# Shaping a minibinder against a MarR-type protein

The starting design is an 87-residue helical minibinder that rests mainly its fourth and fifth helices on the target, an HTH marR-type domain-containing protein from Bacillota.

Target sequence: MENSLKQKKICDLIASMERMRRAQKTMRSKHTHDGPIFPLIEFANACGDDSVPISKLAEVFGVSAAAATQFITKMSMHGYVVREENPQDRRQVMVRISEKGKATVKEAQAEFMETMSGLLDYLGEEDSLKMNAIIEKIAEYFNQGKQEQHEKENKA

Starting design: EPVFDVLAEYLTPEELEKAKRLLTEDPDNFPKAIFFIITALKRKGLGDKFNDGFFLAMMYFEEKWGSGYFFILAAGYFYFLIAKKLN

Co-folded model of the target and the binder:
Amino acid sequence: MENSLKQKKICDLIASMERMRRAQKTMRSKHTHDGPIFPLIEFANACGDDSVPISKLAEVFGVSAAAATQFITKMSMHGYVVREENPQDRRQVMVRISEKGKATVKEAQAEFMETMSGLLDYLGEEDSLKMNAIIEKIAEYFNQGKQEQHEKENKA
Amino acid sequence: EPVFDVLAEYLTPEELEKAKRLLTEDPDNFPKAIFFIITALKRKGLGDKFNDGFFLAMMYFEEKWGSGYFFILAAGYFYFLIAKKLN
């Protein structure tokens, strides 16, 4: 009974998410690729203009050094980051966002803000506030899981 | 260069081929690709590689399809969080 109602609500949510995905796909022309932008934005927000080692990138992204190296490889191919030597340890690769990378982040953020502005105008003030509140609750739910993971690792 | 080289260290060839197929055939498959990858990692006891799985798949997706599919990417991130939480 309660499980059946919960299953129905989950199925309805999945169906709504699928409709949203399909609507986005049909509304959009294919974009020109300039490479993976979201991790570049995260790098810019976390590190600014600093030259940082791969270990710092792995920490920022919460991934292994191998995965962080793939990020560096892709960003270098697009000209978004520059590799530098660490004077203290030449085996350590340092990475800094390039001027092209910073400009690209700024442009991508502006395009996202314009798109979201149009969405919020369509939803209206009341629904926009409700959407934000729901998203924050969802983030809080998942942050509880992340906080529990950190506590287990620290105490182990 | 292919991000699949790193995933190949975690996944069997059969799992890797399915992940590649999901990621390359249709952008709508991205949430399913994420759920498949995370579930495969869980079965192997590689919970410490969940973030690698999502991060690498997301980079591949954006390289192939662009970043303009932000709702599809958001759905993929949501599936990632659900798959992690269920574990």

Binder helix 4 lies across the target's Pro36 to Pro39 stretch and its Phe61 to Phe71 region, while helix 5 reaches target Met17, Arg21, Gln24 and Phe142. All structures and outcomes here are computed, and real binding may differ. Each candidate changes the parent, meaning the best binder so far.

## Along helices 4 and 5

Q: Would you keep the candidate with Phe71Arg and Lys85Trp, or drop it?

A: Drop it; predicted binding suffers badly. Binder Phe71 lies against target Met20 and Gln24, whereas arginine only grazes target Thr115. Trp85 gives up lysine's contact with target Tyr141, and the binder's backbone hydrogen bonds to target Gln24 disappear. Trading a packed ring for a charge is probably costly, though either change could contribute.

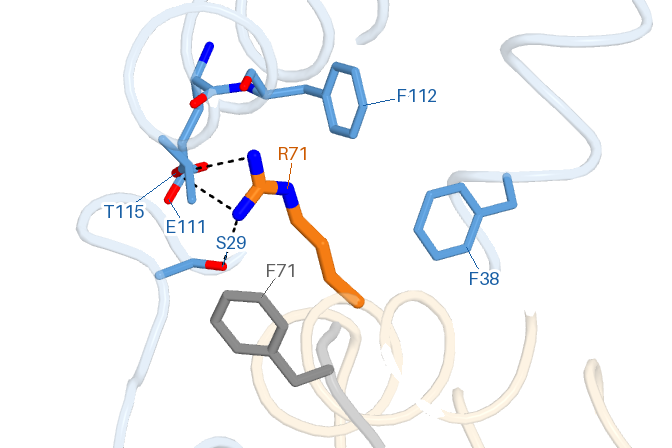
Phe71Arg near target Phe38, Phe112 and Thr115, with the old binder laid onto the new pose, the old side chain gray, the new orange and target residues blue. In every panel, a dashed line is a polar contact in that particular model; a bond that most other predictions lack is treated as absent in the text.

Q: Consider Glu63Gln with Lys64Glu. Does the pair raise, lower or preserve predicted binding?

A: It lowers it sharply. Binder Glu63 hydrogen-bonds to target His78, and glutamine switches to target Lys74. Position 64 has no lasting target contact either way. Binder Ile72 also loses its backbone bond to target Gln24. An acid may suit this basic patch better, but the two changes cannot be separated.

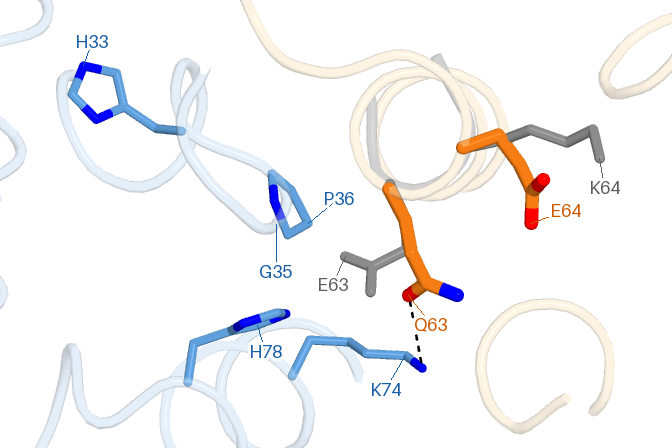
Glu63Gln and Lys64Glu with target Pro36, Lys74 and His78.

Q: What would you expect Asn51Leu to do to binding strength, if anything?

A: Weaken it, the model predicts. Binder Asn51 hydrogen-bonds to the backbone of target Gly62. Leucine's side chain cannot, and merely brushes target Gly62 and Val63, so a polar link seems to be lost with little packing in return.

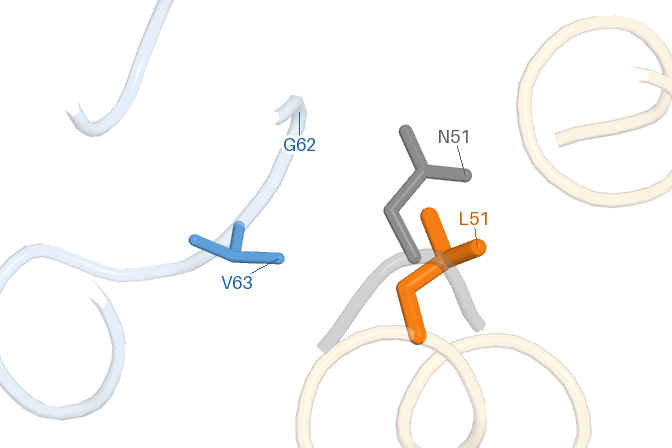
Asn51Leu beside target Gly62 and Val63.

## Around the target's Pro36 and Ser64 loops

Q: Would you keep or drop Asp28Glu with Glu62Gln?

A: Keep it; predicted binding improves, and this becomes the parent. In binder helix 3, Asp28 hardly reaches the target, while the longer glutamate settles against target Arg22 and Lys25. Gln62 retains glutamate's packing on target Pro36 and Phe38 and its hydrogen bonds to the backbone of target Ile37 and Phe38. The extra reach, the neutral amide or both could help.

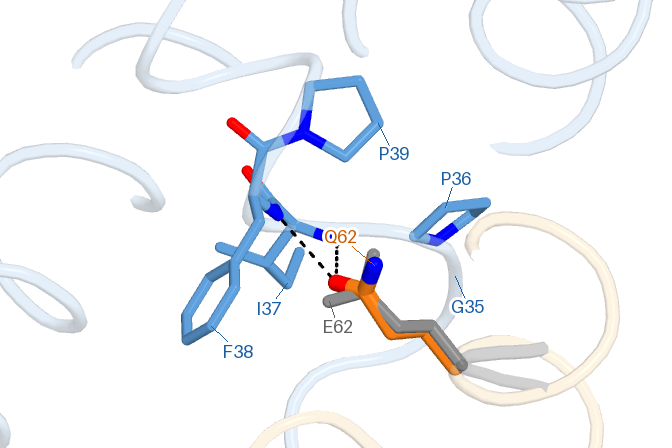
Glu62Gln against target Pro36, Ile37 and Phe38.

Q: Consider Gln62Tyr. Does it raise, lower or preserve predicted binding?

A: It lowers it greatly. Tyrosine spreads over target Gly35, Pro36, Phe38 and Pro39 but loses the hydrogen bonds to the target backbone. Glutamate and glutamine both make those bonds, which apparently matter more than broader packing.

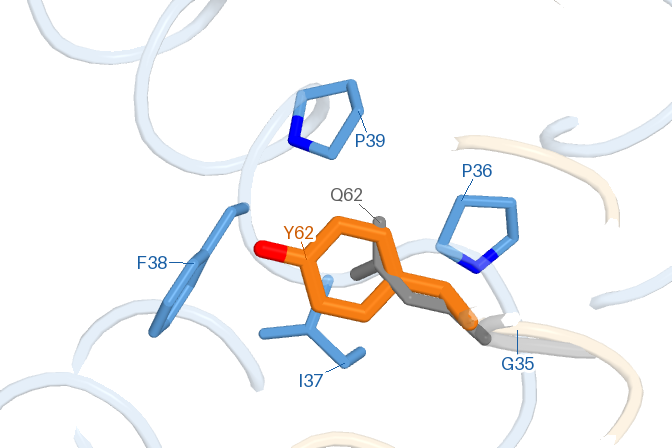
Gln62Tyr against target Gly35, Pro36, Phe38 and Pro39.

Q: What might Asp52Glu with Lys85Glu do to binding strength?

A: It is predicted to weaken it. Glu52 preserves aspartate's hydrogen bonds to target Ser64 and adds packing on target Val63 and Ala67. Glu85, however, abandons target Tyr141 and Phe142, where the parent's lysine rests. That loss is a plausible cause, although the longer acid at 52 may also fit less well.

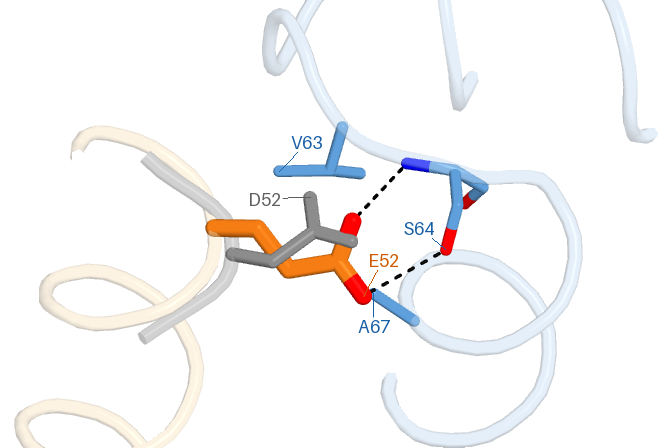
Asp52Glu beside target Val63, Ser64 and Ala67.

## Helix 5 and its surroundings

Q: Is Phe70Leu a change to keep or to drop?

A: Either way; predicted binding hardly shifts, so the parent stays. Leucine touches the same target residues as phenylalanine: Phe38, Phe112 and Thr115. This pocket seems to accept hydrophobic bulk with or without a ring.

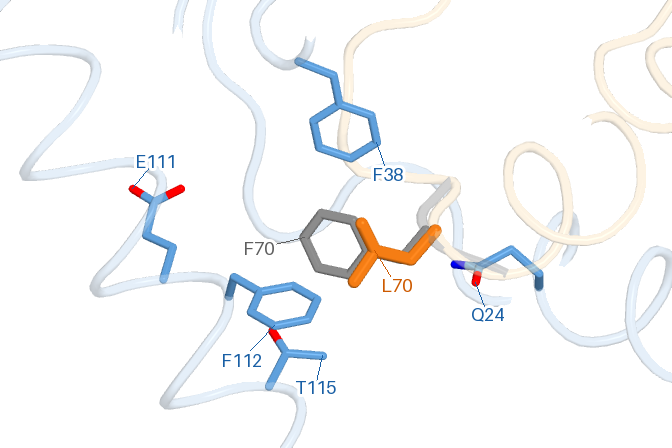
Phe70Leu among target Phe38, Phe112 and Thr115.

Q: Consider Gly68Trp. Does predicted binding rise, fall or hold?

A: It falls steeply. Binder Gly68, in the loop before helix 5, makes a backbone hydrogen bond to target Gln24. Tryptophan loses it, leans on target Phe112, and the binder shifts position. The salt bridge from binder Asp26 to target Lys25 also breaks. This particular ring may not fit the original pose.

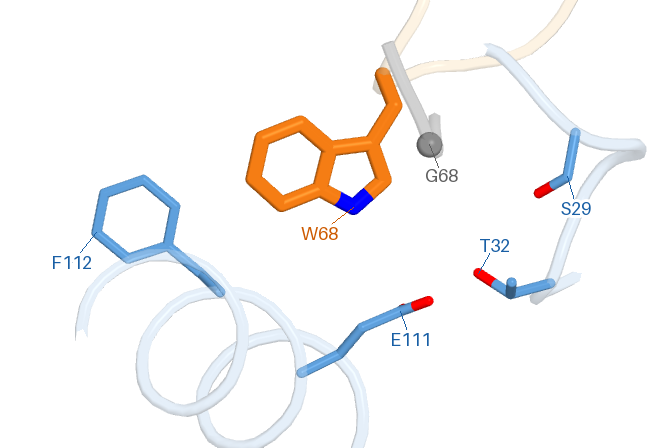
Gly68Trp near target Ser29, Glu111 and Phe112.

Q: What do you expect from Gln62Glu with Lys85Tyr?

A: Weaker predicted binding. Glu62 makes the same contacts as glutamine, while Tyr85 leaves target Tyr141 and Phe142 for target Lys146. The cost could come from that move, from the restored charge at 62, or from both.

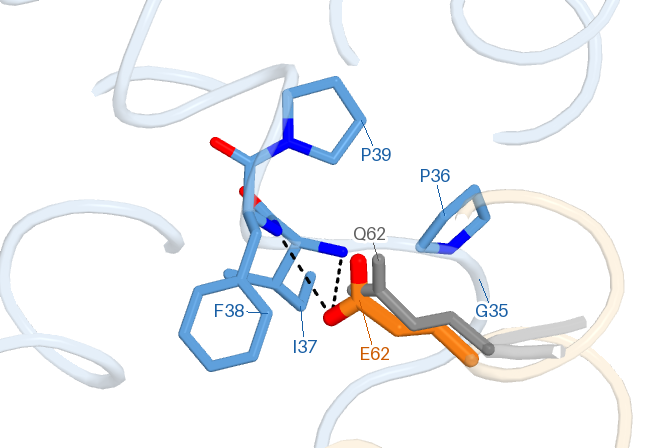
Gln62Glu against target Pro36, Ile37 and Phe38.

Q: Would you keep the Ala75Glu candidate or drop it?

A: Keep it; predicted binding improves, making it the new parent. Ala75 has no persistent target contact in the previous parent. Glutamate reaches target Met17 and Arg21 and forms a salt bridge with the arginine, while binder Glu28 gains one with target Lys25. Matching acids to this positively charged helix probably explains the gain.

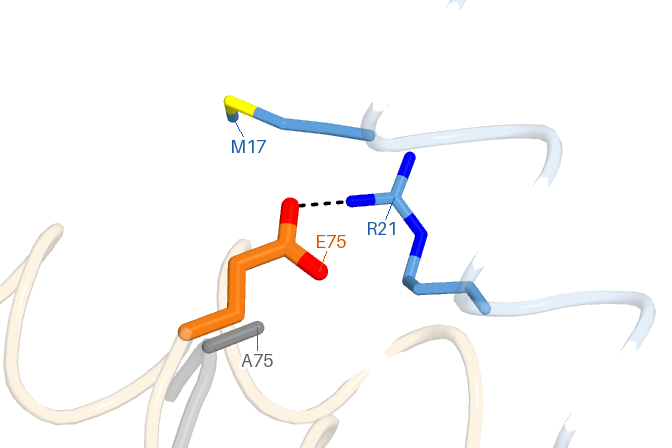
Ala75Glu facing target Met17 and Arg21.

Q: Consider Leu81Val with Lys85Val. Do they raise, lower or preserve predicted binding?

A: They lower it. Binder Leu81 rests on target Phe142, and Lys85 on target Tyr141 and Phe142. Neither valine holds these contacts, and Val85 only skims target Lys146. The shorter side chains likely cannot reach the rings, though their separate costs are unknown.

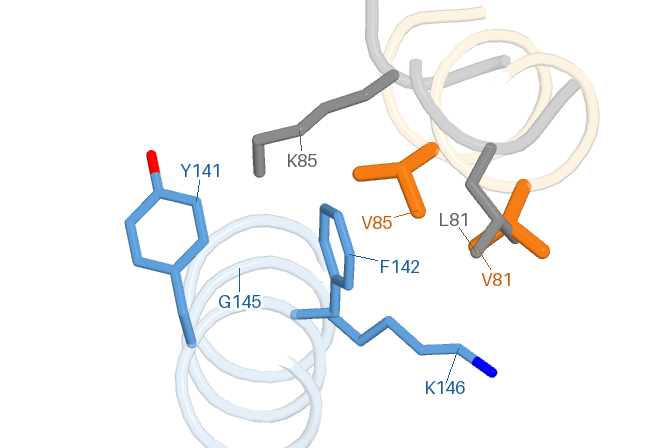
Leu81Val and Lys85Val near target Tyr141, Phe142 and Lys146.

## The face of helix 4 and its adjoining loop

Q: What would Met58Arg do to binding strength, if anything?

A: Essentially nothing, by prediction, and the parent is retained. Arginine keeps methionine's contact with target Pro39, adds target Phe38 and forms a salt bridge with target Glu42. The contacts do not explain why these additions bring no gain.

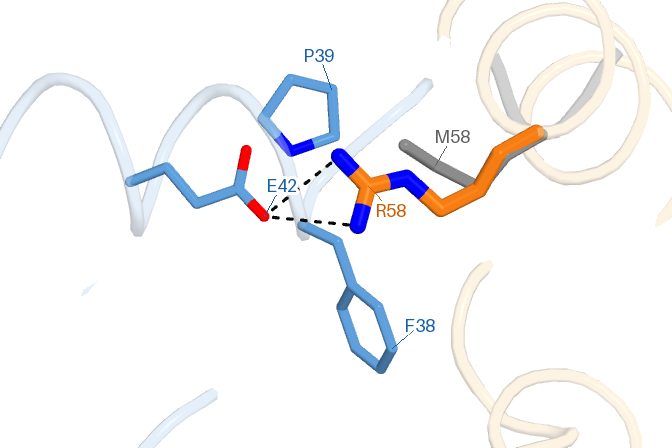
Met58Arg beside target Phe38, Pro39 and Glu42.

Q: Would you keep or drop Phe55Tyr?

A: Drop it; predicted binding suffers. Binder Phe55 nests among target Pro39, Phe61, Val63, Ala67 and Phe71. Tyrosine hydrogen-bonds to target Glu42 but loses Pro39 and Ala67 from that pocket. Accommodating the hydroxyl seems to pull the ring from a better hydrophobic fit.

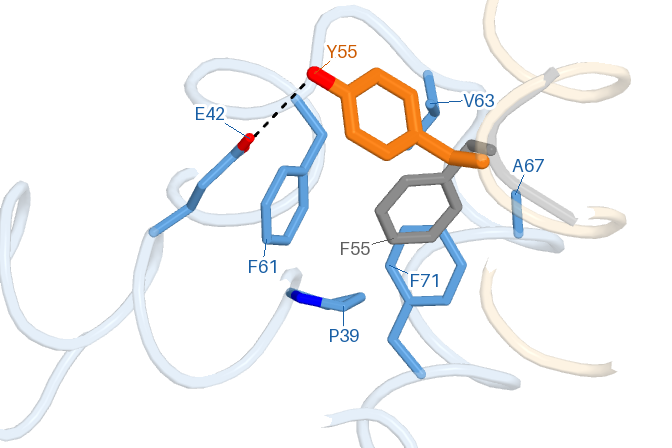
Phe55Tyr among target Pro39, Glu42, Phe61, Val63, Ala67 and Phe71.

Q: Consider Met59Tyr. Does it raise, lower or preserve predicted binding?

A: It lowers it markedly. Methionine fits against target Pro36, Gln70 and Phe71. Tyrosine keeps only the proline and turns to target Lys74, suggesting that a flexible chain suits this space better than a rigid ring.

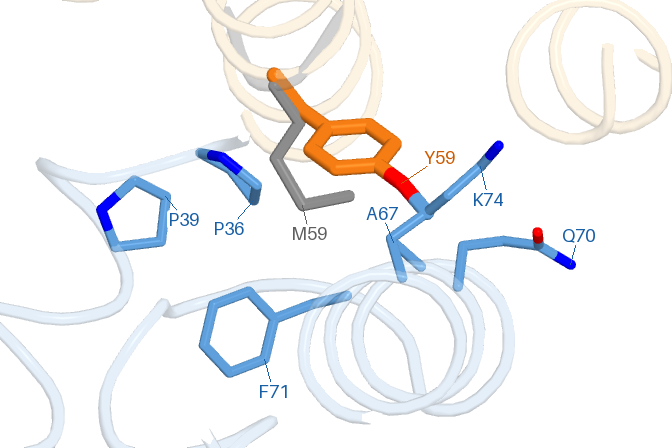
Met59Tyr near target Pro36, Gln70, Phe71 and Lys74.

Q: What would you expect Gly68Phe to do to binding strength?

A: Leave it about the same in the prediction, so the parent stands. Phenylalanine keeps the backbone hydrogen bond to target Gln24 and lies against target Glu111. Unlike the larger tryptophan, tried on an earlier parent, it preserves the pose, so a ring seems tolerable here when that bond survives.

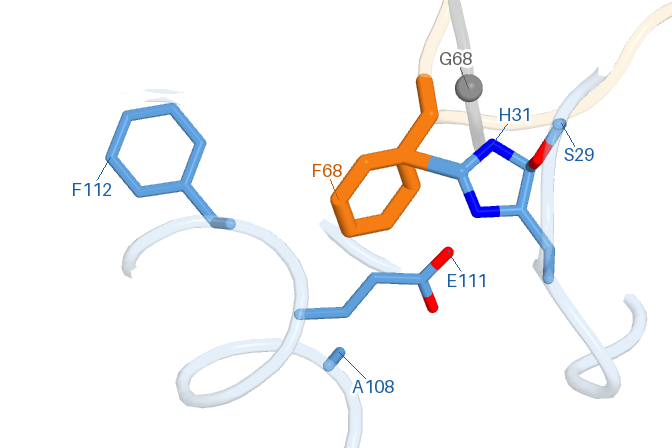
Gly68Phe near target Ser29, Glu111 and Phe112.

## What this target wants

The best design carries Asp28Glu, Glu62Gln and Ala75Glu, and its predicted binding is far better than the starting design's.

Final design: EPVFDVLAEYLTPEELEKAKRLLTEDPENFPKAIFFIITALKRKGLGDKFNDGFFLAMMYFQEKWGSGYFFILAEGYFYFLIAKKLN

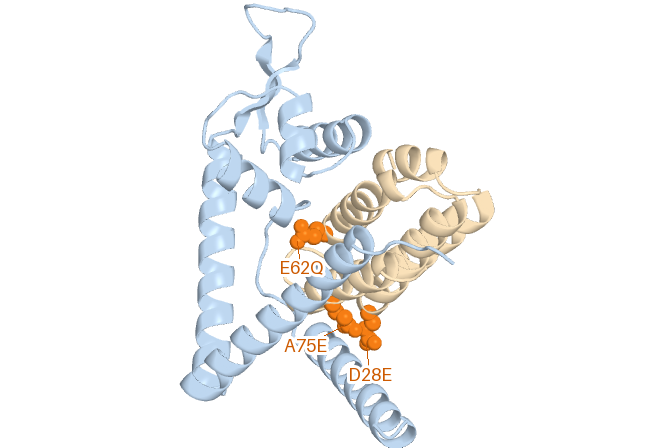
The whole final complex, with the target pale blue, the binder pale orange and side chains that differ from the start as orange spheres.

The predictions favor a hydrophobic center on the binder: phenylalanine at 55, flexible methionine at 59, and phenylalanine or leucine at 70. Around it, they favor hydrogen bonds to the target backbone from Asn51 and Gln62, and a loop at 68 that keeps its hold on target Gln24. Position 58 accepts methionine or arginine.

Facing target Arg21, Arg22 and Lys25, they favor glutamate at binder position 75 and possibly at 28. Evidence from paired changes also supports retaining binder Asp52, Glu63, Phe71, Leu81 and Lys85, the last two long enough to reach the target's Tyr141 and Phe142 patch.

The predictions argue against tyrosine at 55, 59 or 62, tryptophan at 68 and leucine at 51. A new contact does not appear to repay the loss of a snug fit or a backbone hydrogen bond.